# Fitting an antibody to a YCII-related domain

How can an antibody cover greasy side chains and exposed backbone without stranding the charges beside them, away from water? That was the problem posed by this site on a bacterial YCII-related domain-containing protein.

The target: MKQYLLSVHDVEGAPTPSDEETQIMFRETGRIIDDMRAAGAWVFAGGLTSPDSATVVRVENGATSMSDGPFAETKEHIAGFWVIKCADLDAALAWAERCAAACGPVEVRPFDDLSQA

The starting antibody Fv: VH: QVQLQQSGPRLVRPSQTLSLTCAISGDGNYYGALDDSWIRQSPSRGLEWLGRTLLGYGPTNDYAVSVKSRITVNPDTSRNQFTLQLNSVTPEDTALYYCARSFSFMGFHRAIYWGQGTLVTVSS VL: QSALTQPASVSGSPGQSITISCTGTSSDVGSYGYISWYQQHPDKAPKVLLYDTKKRRSGVSSRFSGSKSGNTASLTISGLQAEDQADYHCSSKTSNGLRVFGGGTKLTVL

In silico complex, binder last:
């Protein structure tokens, strides 16, 4: 079984969904998670805070600095993710299609397999 | 449509326990961070967050320092309800009490709903 | 006695823009904070205008906008209308997971 990160992103300036749309999304993502668990594909999921709450820590020439804001200065920031395990990329993309229907675009990235036991 | 319906007594005597219930309808299955809070409002103190029960990624109860020794917020997930118990009330606990539910998943979508309020008077 | 400082009152004429400040500390507004803004008309429950600093709730006019800089959050109302006359409250999460409110601001539309 291989692991994959399925990530969703918040886009600055995107319209806020209605209460009804938000409830549909919550319901559908709950079903997807239940199905992931039933299939043994569930590893972890989480939501992240706004990029305004991010801190970047750097160490340069032995000196530590900390700056507010996200690492990348973009309009699109990771907002949440699933970590799943499945047989291959095709299986991961099938899960990602369901997640994308509920949450908008989903980026699929495999975990680096360094013979991680 | 999501609605928060509050219930409980509107008159409580000093030294008794104030108990309120918030029942939620019209919402769905919750997998994520569920924050069920109580807030009160009085002319002298304005809006005052009292405490919450947080369910999801690490369940906890958190209470404002001012009431921490007297307050309990309990979930009843089977009935989609949560309760406030405030022990040893005094007339200074007279206020308009609100319940609120906040739910988020994936960090970018958040639902926030408030009840209509219950005026509770603490008097002999 | 409120943890966050708001001006007690502000006023403006129809069509003007006004800003209501909400000042806290590095452990609330200055932390990740999760700033919310509420509008409250007399004898009504507070209504959420903004959450997460600048996100508008569905159905809230784009005349309402939010921002944050350091330990101060701001609510800006552009194109003031008579119906905007109300009390406005801010709230923030603290770094230890609690929530605090400002003292409220009474907006008068002249």
């Amino acid at each position: 079984m291989k692991q994959y990160l399925l990530s969703v992103h918040d886009v600055e300036g995107a319209p806020t969904p209605s209460d009804e749309e938000t409830q549909i999304m919550f319901r559908e993502t709950g079903r997807i998670i239940d199905d992931m668990r039933a299939a043994g594909a569930w590893v972890f999921a989480g939501g992240l805070t706004s990029p305004d709450s991010a801190t970047v820590v750097r160490v340069e020439n032995g000196a530590t600095s900390m700056s507010d804001g996200p690492f990348a200065e973009t309009k699109e920031h990771i907002a949440g993710f699933w970590v799943i395990k499945c047989a291959d990329l095709d299986a991961a993309l099938a899960w990602a299609e369901r997640c994308a229907a509920a949450c908008g675009p989903v980026e699929v990235r495999p975990f680096d397999d360094l013979s991680q036991a | 449509q999501v609605q928060l319906q509050q219930s409980g007594p509107r008159l409580v005597r000093p030294s008794q326990t104030l108990s309120l219930t918030c029942a939620i309808s019209g919402d769905g299955n919750y997998y994520g961070a569920l924050d069920d809070s109580w807030i009160r409002q009085s002319p002298s103190r304005g809006l005052e967050w009292l405490g919450r029960t947080l369910l999801g990624y690490g369940p906890t109860n958190d209470y404002a320092v001012s009431v921490k020794s007297r307050i309990t917020v309990n979930p009843d997930t089977s009935r989609n309800q949560f309760t406030l118990q405030l022990n040893s009330v005094t007339p200074e606990d007279t206020a308009l009490y609100y319940c609120a539910r906040s739910f988020s998943f994936m960090g970018f979508h958040r639902a926030i709903y408030w009840g209509q309020g219950t005026l509770v008077t603490v008097s002999s | 006695q409120s943890a966050l400082t708001q001006p007690a009152s502000v006023s403006g004429s129809p069509g003007q823009s006004i800003t209501i400040s909400c000042t806290g500390t590095s452990s609330d507004v200055g932390s990740y904070g999760y700033i919310s803004w509420y509008q409250q008309h007399p004898d009504k429950a507070p209504k959420v205008l903004l959450y997460d600093t600048k996100k508008r709730r569905s159905g809230v006019s784009s005349r309402f906008s939010g921002s944050k800089s350091g330990n101060t959050a701001s609510l800006t109302i552009s194109g003031l209308q008579a119906e905007d006359q109300a009390d406005y409250h801010c709230s923030s999460k603290t770094s230890n997971g609690l929530r605090v409110f400002g003292g409220g601001t009474k907006l008068t539309v002249l």

Every structure and binding verdict here came from computation, not experiment. Antibody residues carry HC or LC, for heavy or light chain, and unprefixed residues belong to the target. Numbering is sequential along each chain. A script chose the replacements, and each variant was compared with the best design so far, the reference.

## 1. HC positions 31 and 105

On this prediction, HC p.Tyr31Ala/p.Phe105Val would leave binding about the same. HC Ala31 touched the target's Gly30 instead of Ile33 and Trp42, while HC Val105 kept Phe26 and gained Met25 but lost Thr29, Ile33 and Trp82. The contacts did not explain why shedding two rings cost so little. The start remained the reference.

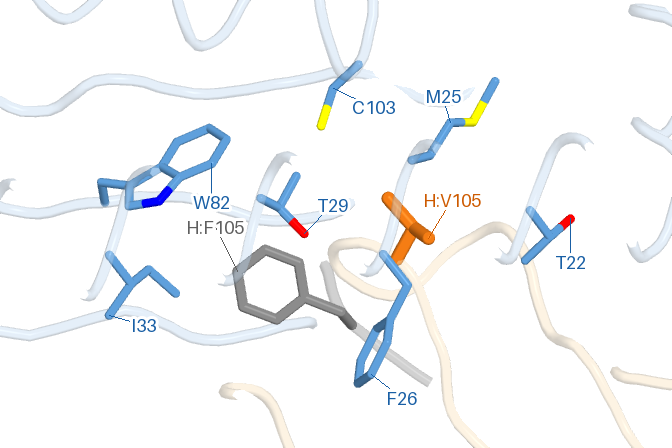
HC p.Phe105Val near target Met25, Phe26 and Trp82, with the old side chain gray, the new orange and target residues blue. Throughout, dashed lines are the polar contacts of just the one model drawn; the discussion ignores those that don't recur across predictions.

## 2. HC positions 57, 106 and 108

Once HC p.Tyr57Gln/p.Met106Asn/p.Phe108Val was introduced, the predicted interaction weakened. In the reference, HC Met106 and HC Phe108 had covered the target's strands around Val8 and Ala79 to Trp82. Losing that nonpolar cover plausibly hurt, but the variant could not be placed reliably.

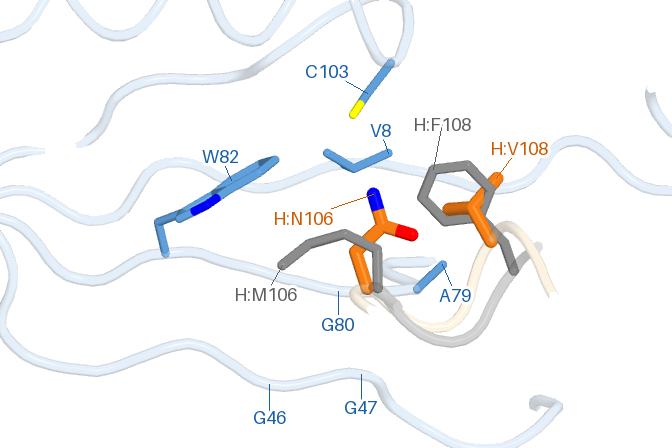
HC p.Met106Asn/p.Phe108Val near target Val8, Gly80 and Trp82.

## 3. HC positions 32 and 33

For HC p.Gly32Tyr/p.Ala33Phe, the computed consequence was that binding improved. Neither small residue had made lasting contact. Now HC Tyr32 lay along the helix at Gly30, Ile33 and Asp34, hydrogen-bonding to the aspartate, and HC Phe33 met Ile33. Lacking a side chain, Gly30 probably left room for a ring. This became the reference.

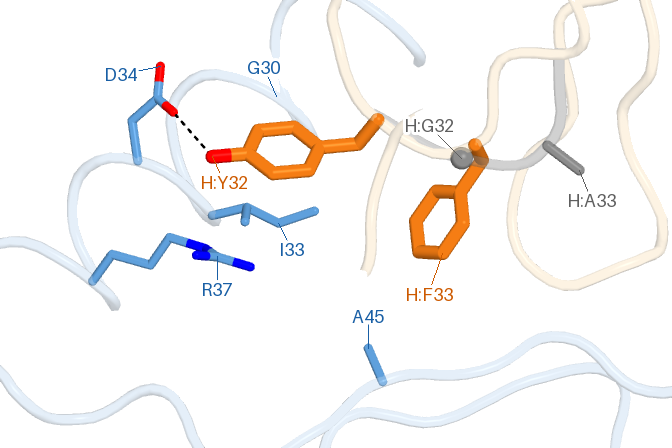
HC p.Gly32Tyr/p.Ala33Phe near target Gly30, Ile33 and Asp34.

## 4. HC positions 28, 30, 57 and 103

The modelled outcome of HC p.Gly28Ser/p.Tyr30Ser/p.Tyr57Arg/p.Phe103Tyr was a more stable complex. HC Ser28 hydrogen-bonded to Gln23, and HC Tyr103 reached Gln23 while keeping Phe26. Engaging that amide may have outweighed the looser contacts of HC Ser30 at Phe26 and HC Arg57 at Phe44 and Ala45. All four replacements were carried forward.

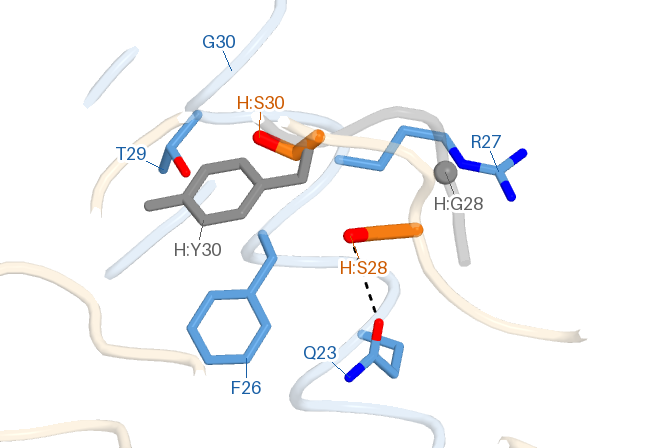
HC p.Gly28Ser/p.Tyr30Ser near target Gln23, Phe26 and Arg27.

## 5. HC positions 106, 109 and 113

Given HC p.Met106Glu/p.His109Ile/p.Tyr113Leu, the model expected greatly diminished binding. HC Glu106 lost Gly80, Phe81 and Trp82, HC Ile109 lost Pro17 and Met25, HC Leu113 only grazed Asp19, and the antibody shifted. A carboxylate, costly to strip of water, probably suited methionine's nonpolar berth poorly.

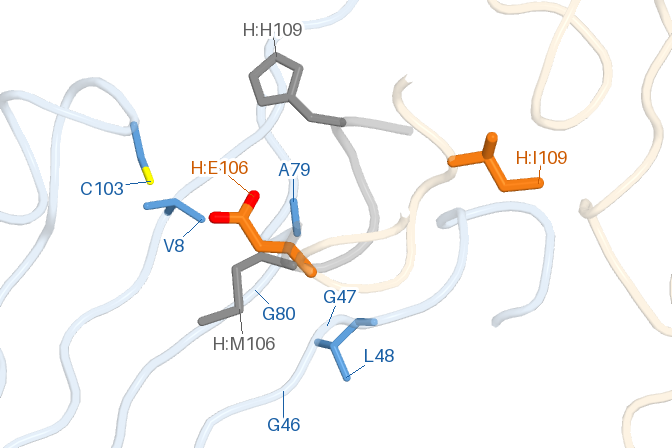
HC p.Met106Glu/p.His109Ile near target Val8, Gly46 and Gly80.

## 6. HC positions 34 and 106

On this prediction, HC p.Leu34Thr/p.Met106Phe would make binding weaker. HC Phe106 kept methionine's partners, and HC position 34 had no stable contact before or after, so the contacts left this loss unexplained.

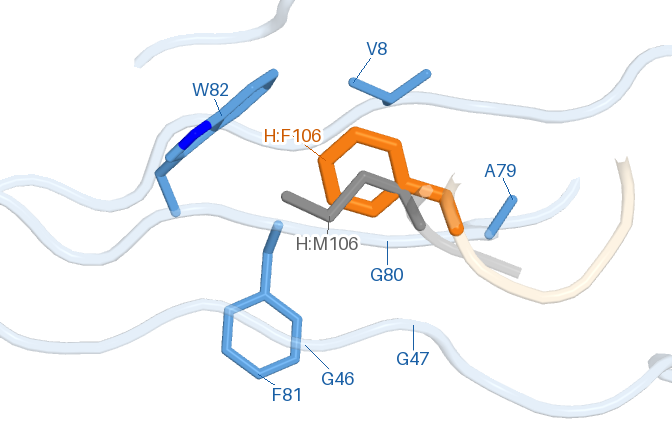
HC p.Met106Phe near target Gly80, Phe81 and Trp82.

## 7. HC positions 32, 57, 108 and 110

Once HC p.Tyr32Asp/p.Arg57Gly/p.Phe108Leu/p.Arg110Tyr was introduced, the computed interaction weakened sharply. HC Asp32 traded tyrosine's hold on the helix for a salt bridge to Arg37, and HC Leu108 left Val8, Asp10 and Ala79. An ion pair apparently could not repay the lost aromatic packing.

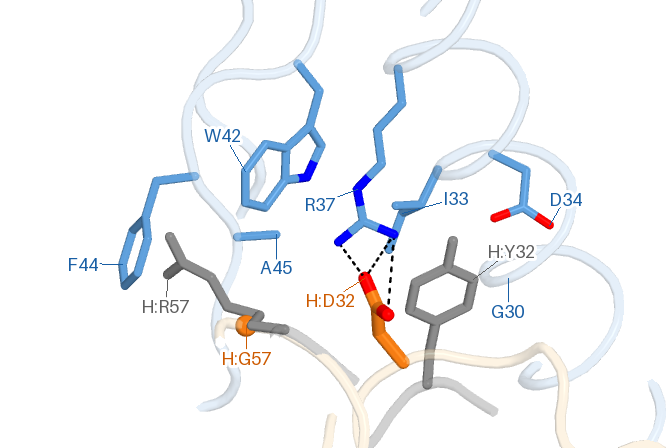
HC p.Tyr32Asp/p.Arg57Gly near target Asp34, Arg37 and Phe44.

## 8. HC positions 105 and 111, LC position 57

For HC p.Phe105Leu/p.Ala111Phe with LC p.Arg57Tyr, predicted binding worsened greatly. No dependable arrangement emerged, so explanations remained tentative. Tyrosine could not reproduce the salt bridge from LC Arg57 to Asp19, and HC Phe111 may have crowded the helix that alanine had merely brushed.

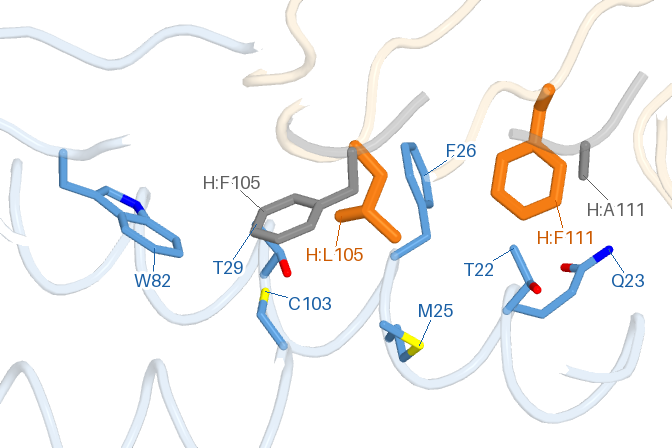
HC p.Phe105Leu/p.Ala111Phe near target Thr22, Phe26 and Trp82.

## 9. HC positions 55 and 105, LC position 32

The modelled outcome of HC p.Leu55Tyr/p.Phe105Val with LC p.Tyr32Ile was a stabilized complex. HC Val105 kept only Met25 and Phe26, and neither other new residue made lasting contact. Elsewhere, HC Ser28 lost its backbone hydrogen bond to Gln23, but HC Phe33 settled against Ile33 and Ala45. The benefit may have been indirect, and valine, also present in the neutral first variant, could not claim it alone. This became the reference.

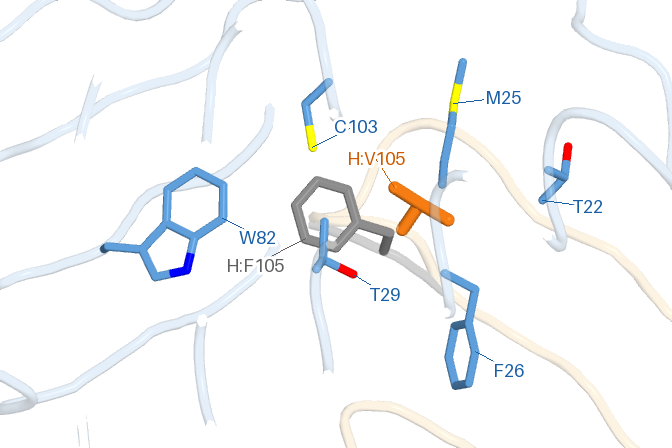
HC p.Phe105Val near target Met25, Phe26 and Trp82.

## 10. HC positions 33, 57, 106 and 108

Given HC p.Phe33Tyr/p.Arg57Phe/p.Met106Thr/p.Phe108Tyr, the model expected much poorer binding. HC Tyr33 left the Ile33 patch, and HC Thr106 lost methionine's packing on Gly80 to Trp82 and its backbone hydrogen bond with Gly80. Broader contact around Phe44 by HC Phe57 apparently could not compensate.

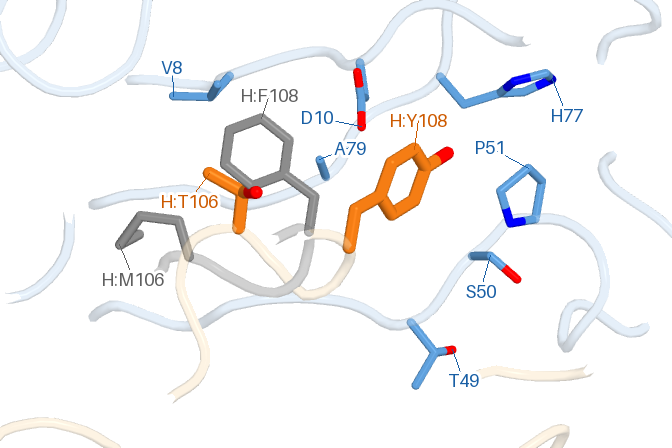
HC p.Met106Thr/p.Phe108Tyr near target Val8, Asp10 and Ala79.

## 11. HC positions 32, 57 and 105

On this prediction, HC p.Tyr32Val/p.Arg57Gly/p.Val105Phe would make binding far weaker. HC Phe105 regained Thr29, Trp82 and Cys103, but HC Val32 lost the Asp34 hydrogen bond, HC Gly57 lost Phe44, and HC Phe33 came off its patch. Those losses seemingly outweighed the local gain.

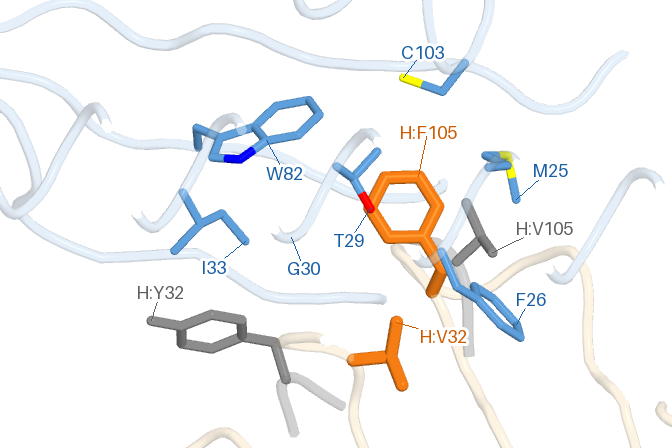
HC p.Tyr32Val/p.Val105Phe near target Phe26, Ile33 and Trp82.

## 12. HC positions 30, 105, 110 and 111

Once HC p.Ser30Thr/p.Val105Gly/p.Arg110Tyr/p.Ala111Leu was introduced, the modelled interaction weakened severely. HC Gly105 gave up valine's grip on Met25 and Phe26, HC Thr30 lost Phe26, HC Leu111 lost Thr22, and the antibody moved. Glycine probably left too little side chain against this helix.

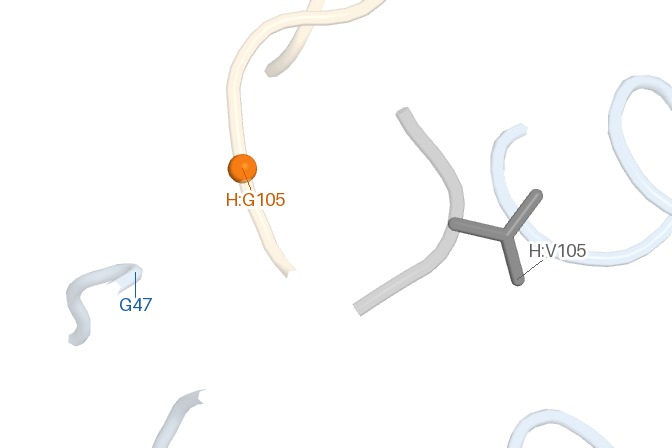
HC p.Val105Gly near target Gly47, with the old binder overlaid on the new pose.

## 13. HC positions 103 and 110

For HC p.Tyr103Val/p.Arg110His, computed binding worsened greatly. HC Val103 kept Phe26 but no longer reached Gln23, while HC His110 skimmed Thr22 as arginine had. The missing ring was the visible suspect, though the contacts hardly explained so large a drop.

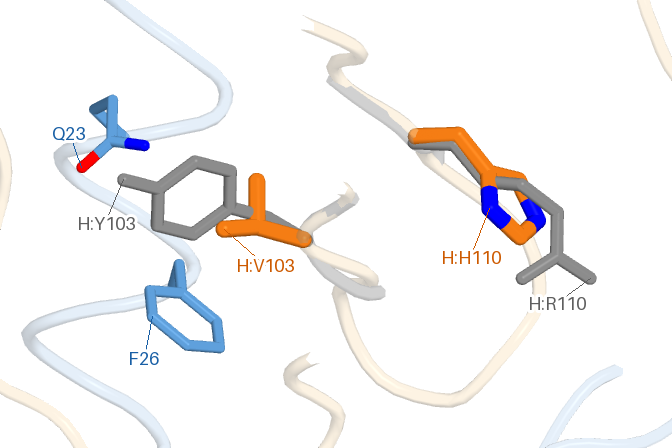
HC p.Tyr103Val/p.Arg110His near target Gln23 and Phe26.

## 14. HC positions 33 and 103

The predicted outcome of HC p.Phe33Asn/p.Tyr103Phe was a destabilized complex. HC Asn33 abandoned Ile33, Ala45 and Gly46, and HC Phe103 lost Gln23. HC Tyr32 also let go of Asp34, suggesting that its neighbouring ring had helped position it.

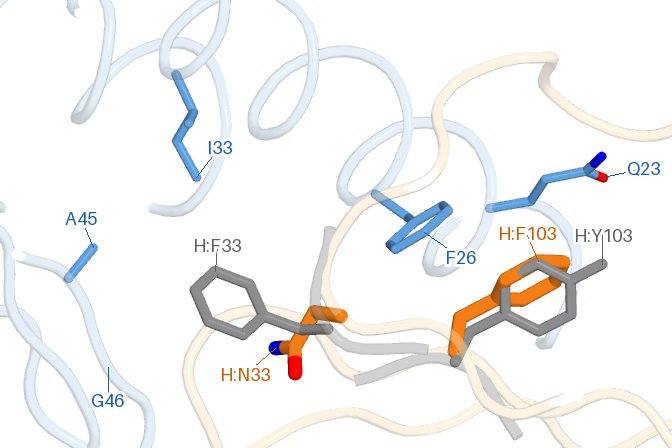
HC p.Phe33Asn/p.Tyr103Phe near target Gln23, Ile33 and Ala45.

## 15. HC positions 33 and 108, LC position 53

Given HC p.Phe33Thr/p.Phe108Arg with LC p.Thr53Val, the model expected severely diminished binding. HC Arg108 gained a salt bridge to Asp10 and hydrogen bonds to the His9 and Cys103 backbone, but lost Ala79. HC Thr33 vacated the Ile33 patch. The new bonds probably could not pay for lost packing and for dehydrating a charge.

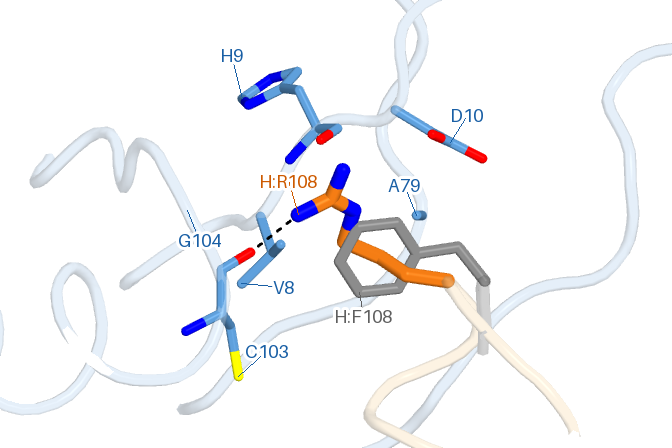
HC p.Phe108Arg near target His9, Asp10 and Cys103.

## 16. HC positions 33 and 108, LC positions 54 and 58

On this prediction, HC p.Phe33His/p.Phe108His with LC p.Lys54His/p.Ser58Val would make binding weaker. HC His33 retained only Ala45, and HC His108 hydrogen-bonded to Asp10 and the Cys103 backbone but lost Ala79. With LC contacts unchanged, the smaller, more polar rings seemed incomplete substitutes for phenylalanine.

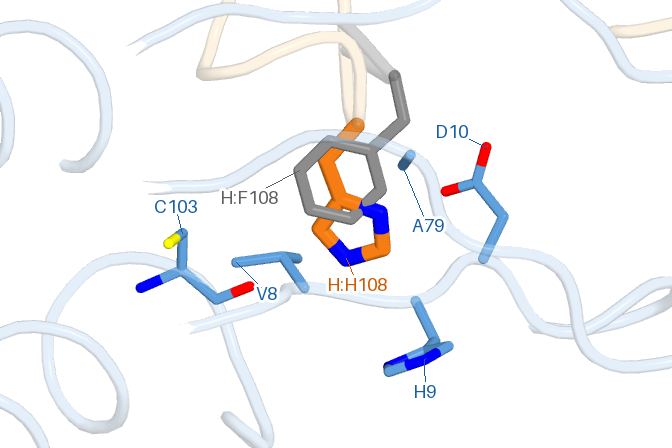
HC p.Phe108His near target Val8, Asp10 and Cys103.

## 17. HC positions 28 and 32, LC position 55

Once HC p.Ser28Thr/p.Tyr32Phe and LC p.Lys55Arg were introduced, the predicted interaction weakened. HC Thr28 still met Arg27, and LC Arg55 preserved the Asp10 salt bridge. HC Phe32 kept Ile33 and reached Arg37 but lost Gly30 and Asp34, suggesting that tyrosine's hydroxyl mattered.

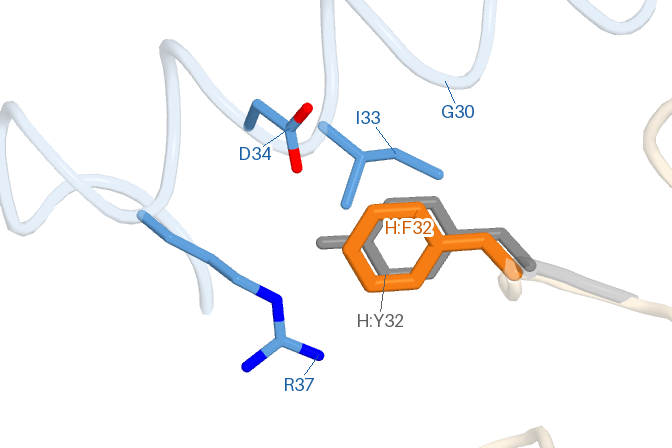
HC p.Tyr32Phe near target Ile33, Asp34 and Arg37.

## What the target asked of a binder

The best design was variant 9, which included the replacements of variants 3 and 4 and was predicted to bind far better than the start.

Its sequence: VH: QVQLQQSGPRLVRPSQTLSLTCAISGDSNSYYFLDDSWIRQSPSRGLEWLGRTLYGRGPTNDYAVSVKSRITVNPDTSRNQFTLQLNSVTPEDTALYYCARSYSVMGFHRAIYWGQGTLVTVSS VL: QSALTQPASVSGSPGQSITISCTGTSSDVGSIGYISWYQQHPDKAPKVLLYDTKKRRSGVSSRFSGSKSGNTASLTISGLQAEDQADYHCSSKTSNGLRVFGGGTKLTVL

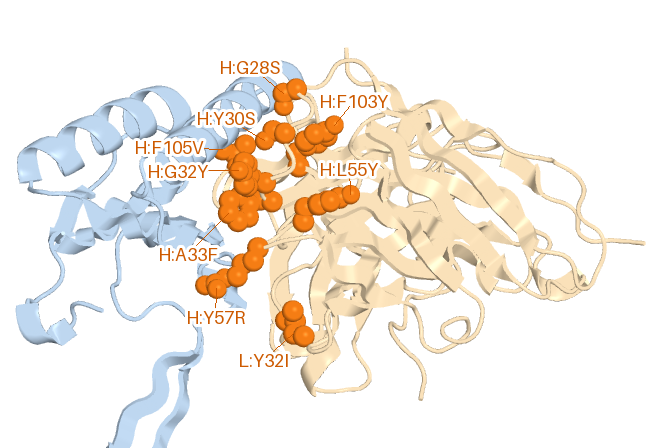
The final complex, with the target pale blue, the binder pale orange and side chains differing from the start as orange spheres.

No replacement was tried alone, so these preferences remained inferences. Along the target's helix, the predictions favored aromatics: HC Tyr32 with a hydroxyl for Asp34, HC Phe33 spanning Ile33 and Ala45, and HC Tyr103 against Gln23 and Phe26. At HC position 105, a compact hydrophobe sufficed for Met25 and Phe26.

On the strands, they favored flexible, nonpolar HC Met106, its backbone paired with Gly80, and the ring of HC Phe108 over Val8 and Ala79. The best design also kept positive charges, LC Lys55 and LC Arg57, opposite Asp10 and Asp19.

The predictions disfavored variants that put polar or charged groups at HC positions 33, 106 or 108, removed the tyrosine at HC position 32, or enlarged HC Ala111. Extra hydrogen bonds and salt bridges did not rescue designs that gave up the central nonpolar packing.